An exposed phenylalanine juts from a helix of the Bacteroidota sensory/regulatory protein RpfC, amid isoleucines and charged side chains. This is the site for our 75-residue minibinder.

Target: MKATTPARLKRVLLIDDNEIDNFINERIITSTNFSEECTVKTSADAAVDYLKGVGSNTEVLPQLIFLDLNMPGKDGFAFLEIFNTLEKGIRDFCRVVVLSSSISPEDINRASAHPNVIKYLNKPLAEKYLEAIEL

Starting binder: HLSPEARELLEQFREGLQRLAEARNGDRELLRRFVRALRDFMKRVAERRFPDGDDVERFEEALPEAKDAFMRAIQ

All structures and binding effects here are model predictions, not experimental findings.

Binder helices 1 and 2 cover the target's nonpolar I20, F23, I24 and I28, with salt bridges to target E19 and D21. Each candidate makes substitutions in the reference, the best design so far. Residues belong to the binder unless marked as the target's.

## Charges on helix 2

F34 rests against target R27 and S31, A37 meets target F23, and E11 has no steady contact. What does E11->D/F34->E/A37->R do?

It brings a large predicted loss, with no reliable binding pose. Charging two nonpolar contacts may disrupt their packing.

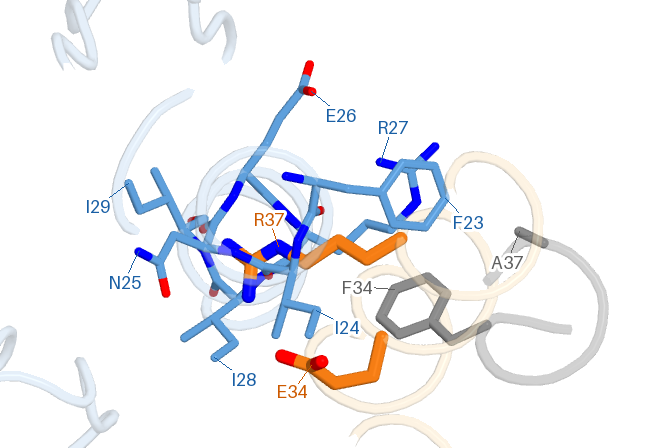
F34->E/A37->R overlaid on the reference pose near target F23 and R27, with old side chains gray, new ones orange and target residues blue. These views use one predicted model apiece and draw its polar contacts as dashes; the description keeps to bonds found in a majority of the models.

## Branched side chains

L38 and F41 share target F23, while R49 pairs with target E19. How does L38->I/F41->V/R49->I fare?

It is computed to be strongly unfavorable, and its placement is uncertain. Losing both a ring and a salt bridge is a plausible cause.

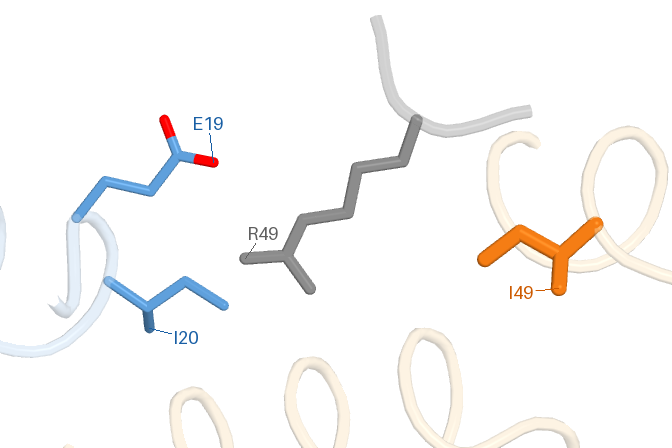
R49->I overlaid near target E19 and I20.

## Two arginines and a leucine

R19 and R48 form salt bridges with target D21 and E19, respectively, and L20 touches target I24. What follows from R19->L/L20->F/R48->S?

A large predicted loss follows, without a dependable pose, perhaps because neither leucine nor serine can pair with those acids as arginine does.

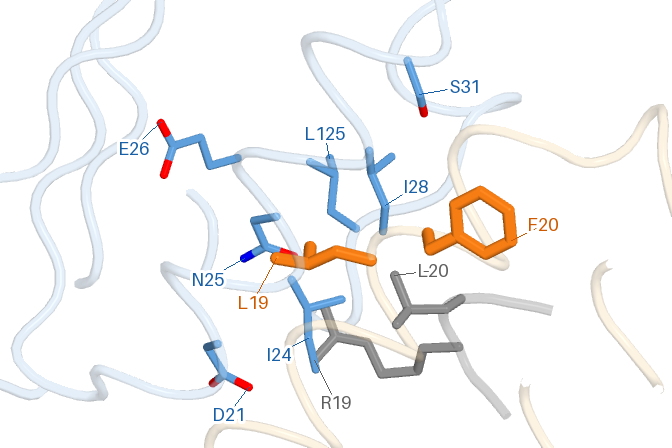
R19->L/L20->F overlaid near target D21, I24 and I28.

## Amide, indole and phenol

Q12 touches target I20, R24 hydrogen-bonds to the backbone of target S31, and F41 covers target E19, I20 and F23. What about Q12->N/R24->W/F41->Y?

This is computed to be highly unfavorable. No trustworthy pose emerges, so contacts cannot explain why.

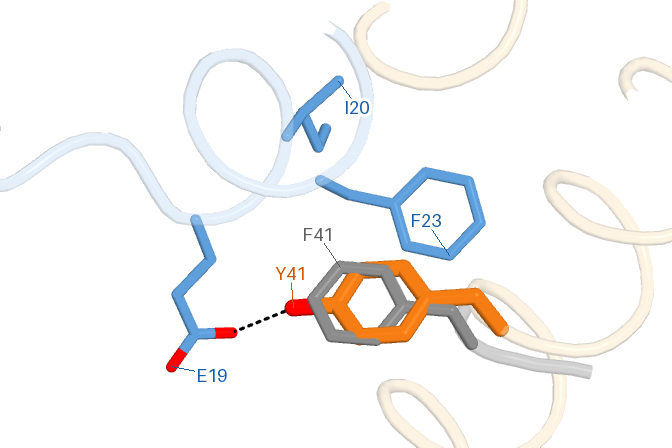
F41->Y beside target E19, I20 and F23.

## Helices 2 and 3

F34 and A37 lie against target R27 and F23, respectively, while D55 on helix 3 has no steady partner. How does F34->E/A37->R/D55->V compare?

The predicted loss is large and the pose unresolved. Suspicion falls on the charged pair shared with the first candidate, at least in these surroundings.

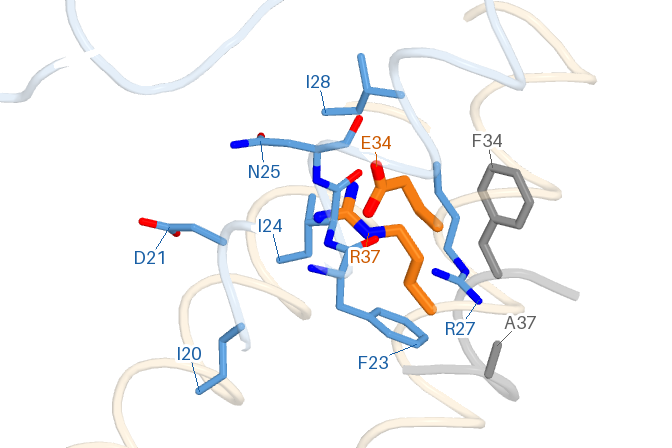
F34->E/A37->R overlaid near target F23, I24 and R27.

## Redistributing bulk

L20, A23 and A37 touch target I24, I28 and F23, respectively. What happens with L20->F/A23->G/A37->R?

The result is a predicted gain, and all three enter the reference. F20 reaches target R27, I28 and S31, while G23 only grazes target E127, and R37 target F23 and R27. The ring's broader coverage may be responsible, though no substitution is tested alone.

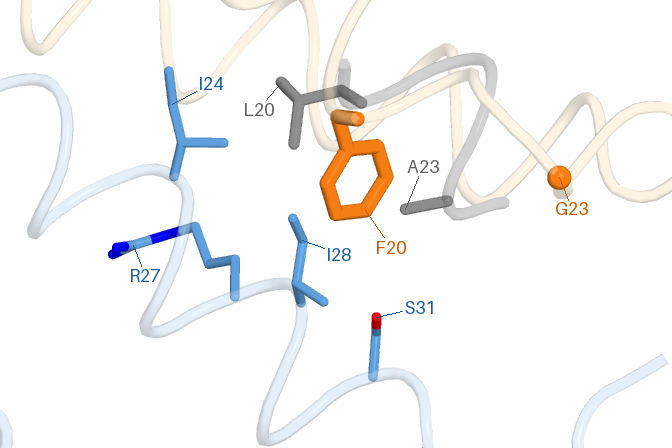
L20->F/A23->G beside target I24, R27, I28 and S31.

## Moving a charge

L9 brushes target I20, R19 pairs with target D21, and F20 spans target R27, I28 and S31. Where does L9->M/R19->L/F20->R lead?

It leads to a large predicted loss and no clear pose. Shifting the arginine probably sacrifices both the salt bridge and the ring's packing.

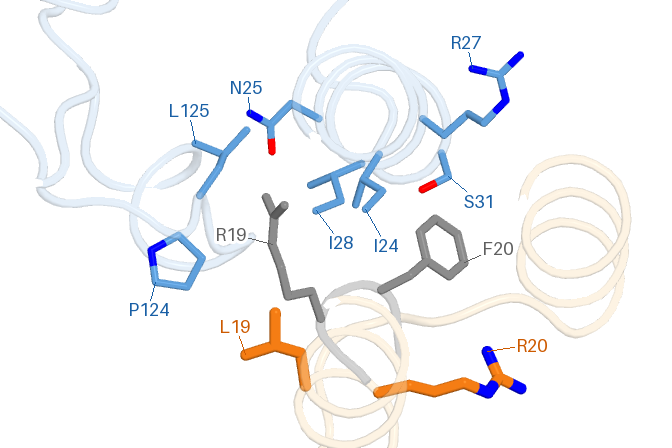
R19->L/F20->R overlaid near target I24, I28 and P124.

## Less positive charge

R19 pairs with target D21, R24 hydrogen-bonds to target S31, and L38 meets target F23 and I24. What does R19->A/R24->E/L38->F bring?

It is computed to be strongly unfavorable, with uncertain docking. One possible reason is that alanine offers neither R19's charge nor its reach to target I24 and P124.

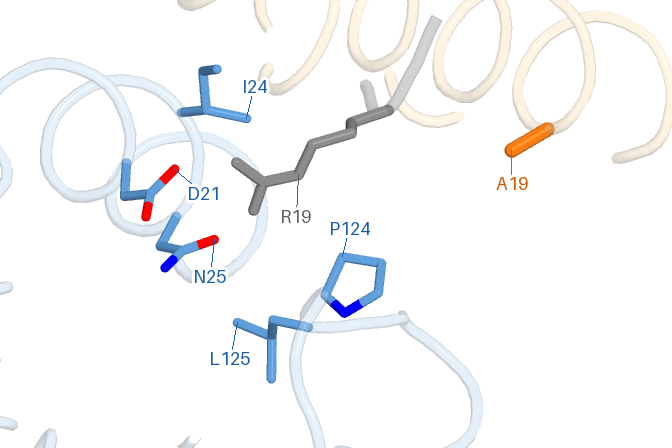
R19->A overlaid near target D21, I24 and P124.

## Relocating rings

G23 skims target E127, while L38 and F41 both contact target F23. How does G23->Y/L38->F/F41->V turn out?

A large predicted loss results, without a settled pose. Tyrosine may crowd the target, or valine may leave a gap.

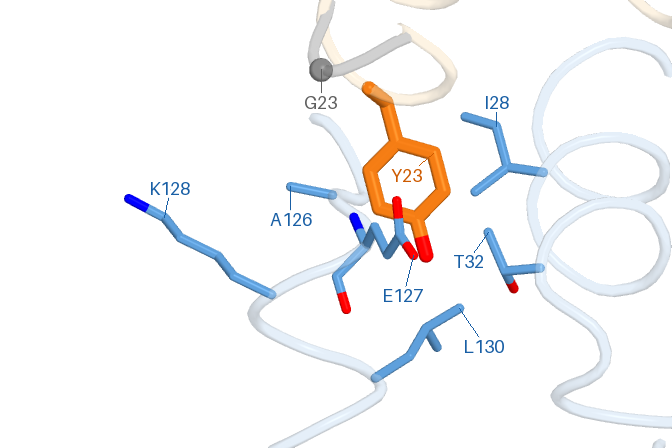
G23->Y overlaid near target I28, A126 and E127.

## Two tryptophans

Q12 lightly touches target I20, F20 covers target R27, I28 and S31, and loop residue D27 lacks steady contact. What comes of Q12->M/F20->W/D27->W?

The set is computed to be highly unfavorable and cannot be placed reliably. Tryptophan might be too bulky at position 20.

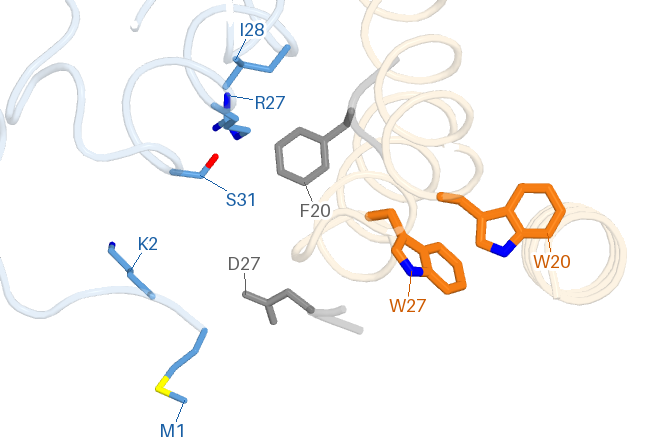
F20->W/D27->W overlaid near target M1, R27, I28 and S31.

## A hydroxyl and two truncations

L9 grazes target I20, F20 lies against target I28, and R48 pairs with target E19. What is the effect of L9->A/F20->Y/R48->G?

The predicted loss is large, and the pose doubtful. Glycine removes a salt bridge and may loosen helix 2, while tyrosine's hydroxyl could be costly to bury.

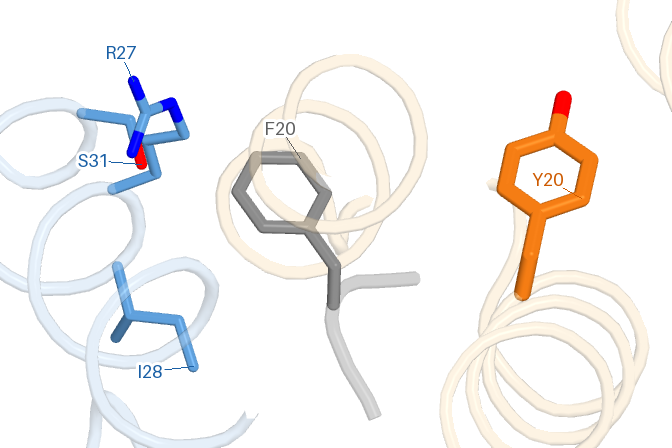
F20->Y overlaid near target R27, I28 and S31.

## Exchanging phenylalanines

R24 hydrogen-bonds to target S31, F34 meets target I24 and R27, and F41 covers target E19, I20 and F23. How does R24->V/F34->W/F41->R do?

It is computed to be strongly unfavorable. V24 has no steady contact, W34 touches target R27 and S31, and R41 retains only target F23. F20 also shifts off target I28, so thinner coverage of the isoleucines may be the cost.

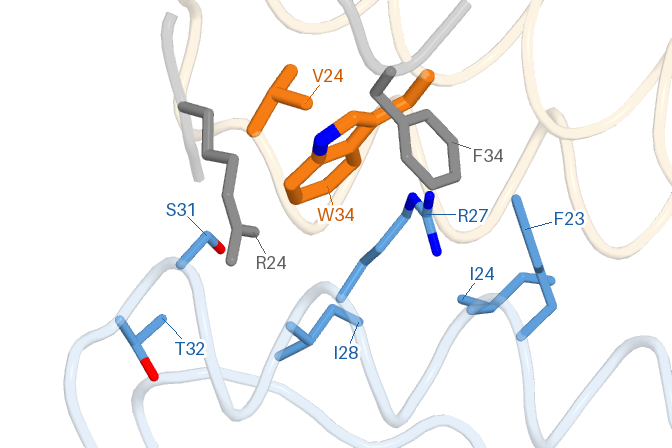
R24->V/F34->W beside target R27, I28 and S31.

## Nonpolar for arginine

R19 and R49 pair with target D21 and E19, respectively, while R37 brushes target F23 and R27. What does R19->F/R37->M/R49->I yield?

It yields a large predicted loss and no credible pose. Nonpolar surface apparently cannot stand in for those salt bridges.

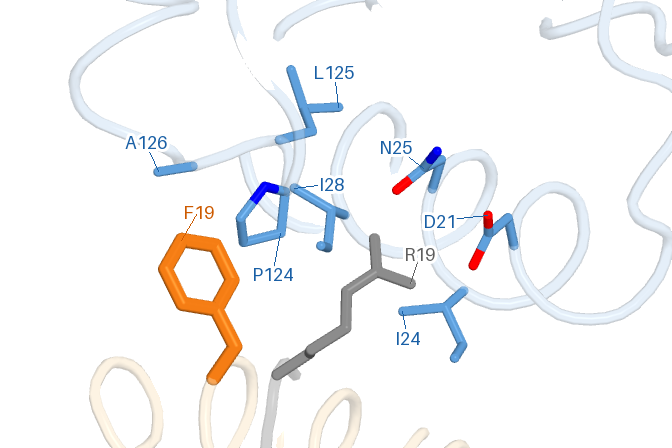
R19->F overlaid near target D21, I24 and P124.

## Leucine, glutamate and phenylalanine

R24 hydrogen-bonds to target S31, F34 contacts target I24 and R27, and L38 touches target F23 and I24. What about R24->L/F34->E/L38->F?

This is a large predicted gain, and becomes the reference. L24 meets target I28, E34 forms a salt bridge with target R27, and F38 spans target I20, F23 and I24. G23 adds a backbone hydrogen bond to target E127, although R19 loses its bond to target N25.

Fuller packing and charge pairing probably work together. E34 and F38 each appear in earlier losing candidates, so their company seems to matter.

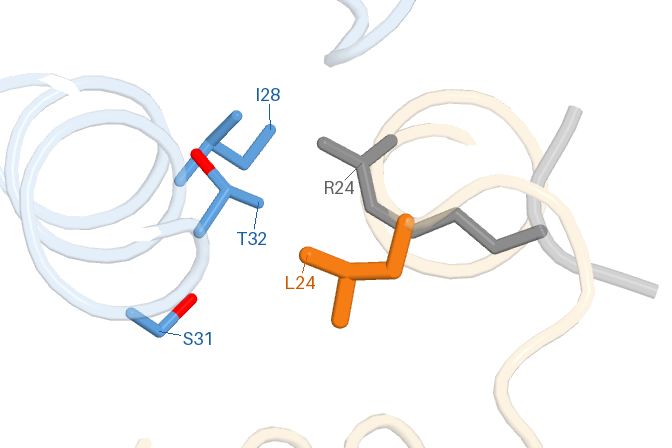
R24->L near target I28, S31 and T32, with the previous binder overlaid on the new pose.

## Larger side chains

Q12 and M42 touch target I20, and G23 bonds backbone to backbone with target E127. How does Q12->Y/G23->N/M42->F compare?

It is computed to be unfavorable. Both rings still meet target I20, and N23 contacts target I28, A126 and E127. However, L24 leaves target I28 and F20 leaves target F23 and I24, suggesting that added bulk displaces helix 1.

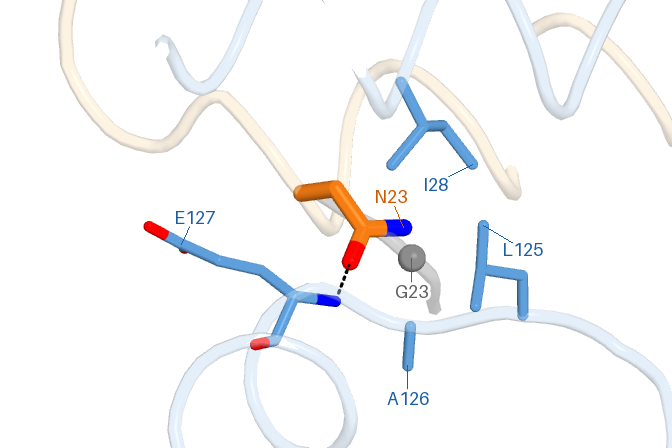
G23->N beside target I28, A126 and E127.

## Neutral polar groups

E34 pairs with target R27, R37 sits near that same positive charge, and F41 covers target E19, I20 and F23. What happens with E34->Y/R37->Q/F41->Y?

The predicted loss is large. Q37 hydrogen-bonds to target R27 and Y41 to target E19, but Y34 cannot keep the salt bridge, and F20 and L24 both lose target I28. The new bonds seem too little compensation.

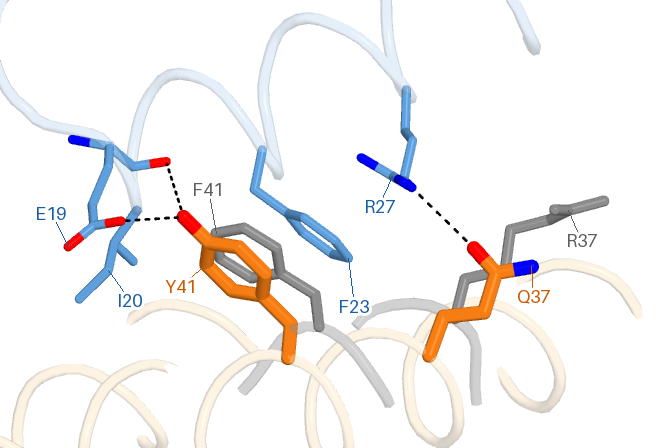
R37->Q/F41->Y beside target E19, I20, F23 and R27.

## What the target wants

The best design overall carries L20->F/A23->G/R24->L/F34->E/A37->R/L38->F, a large predicted gain over the start with a confidently modelled interface.

Final binder: HLSPEARELLEQFREGLQRFAEGLNGDRELLRREVRRFRDFMKRVAERRFPDGDDVERFEEALPEAKDAFMRAIQ

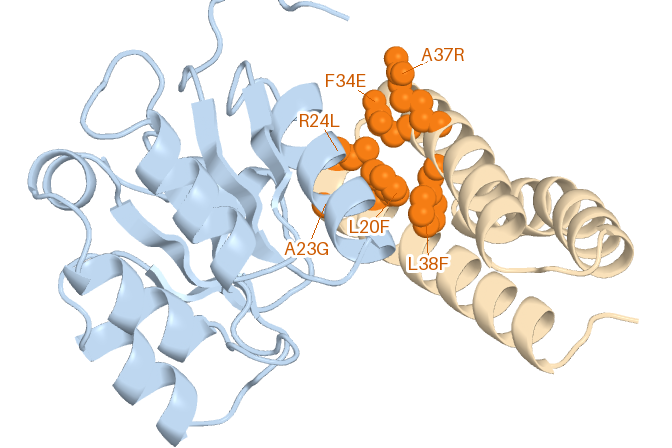
The final complex, with the target pale blue, the binder pale orange and substituted side chains as orange spheres.

The predictions favor nonpolar cover over target I20, F23, I24 and I28, supplied by phenylalanines at binder positions 20, 38 and 41, with L24 and M42 alongside. Around it they favor complementary charges: R19 for target D21, R48 and R49 for target E19, and E34 for target R27. Glycine at position 23 appears to let the backbone approach target E127. R37 sits beside a like charge and may simply be a passenger.

Because substitutions always come in groups, individual roles remain inferences. Still, the predictions argue against removing the arginines that pair with acids, replacing F20 or F41 with more polar rings or charged side chains, shrinking F41, putting bulk at position 23, or trading packing on target I28 for extra hydrogen bonds.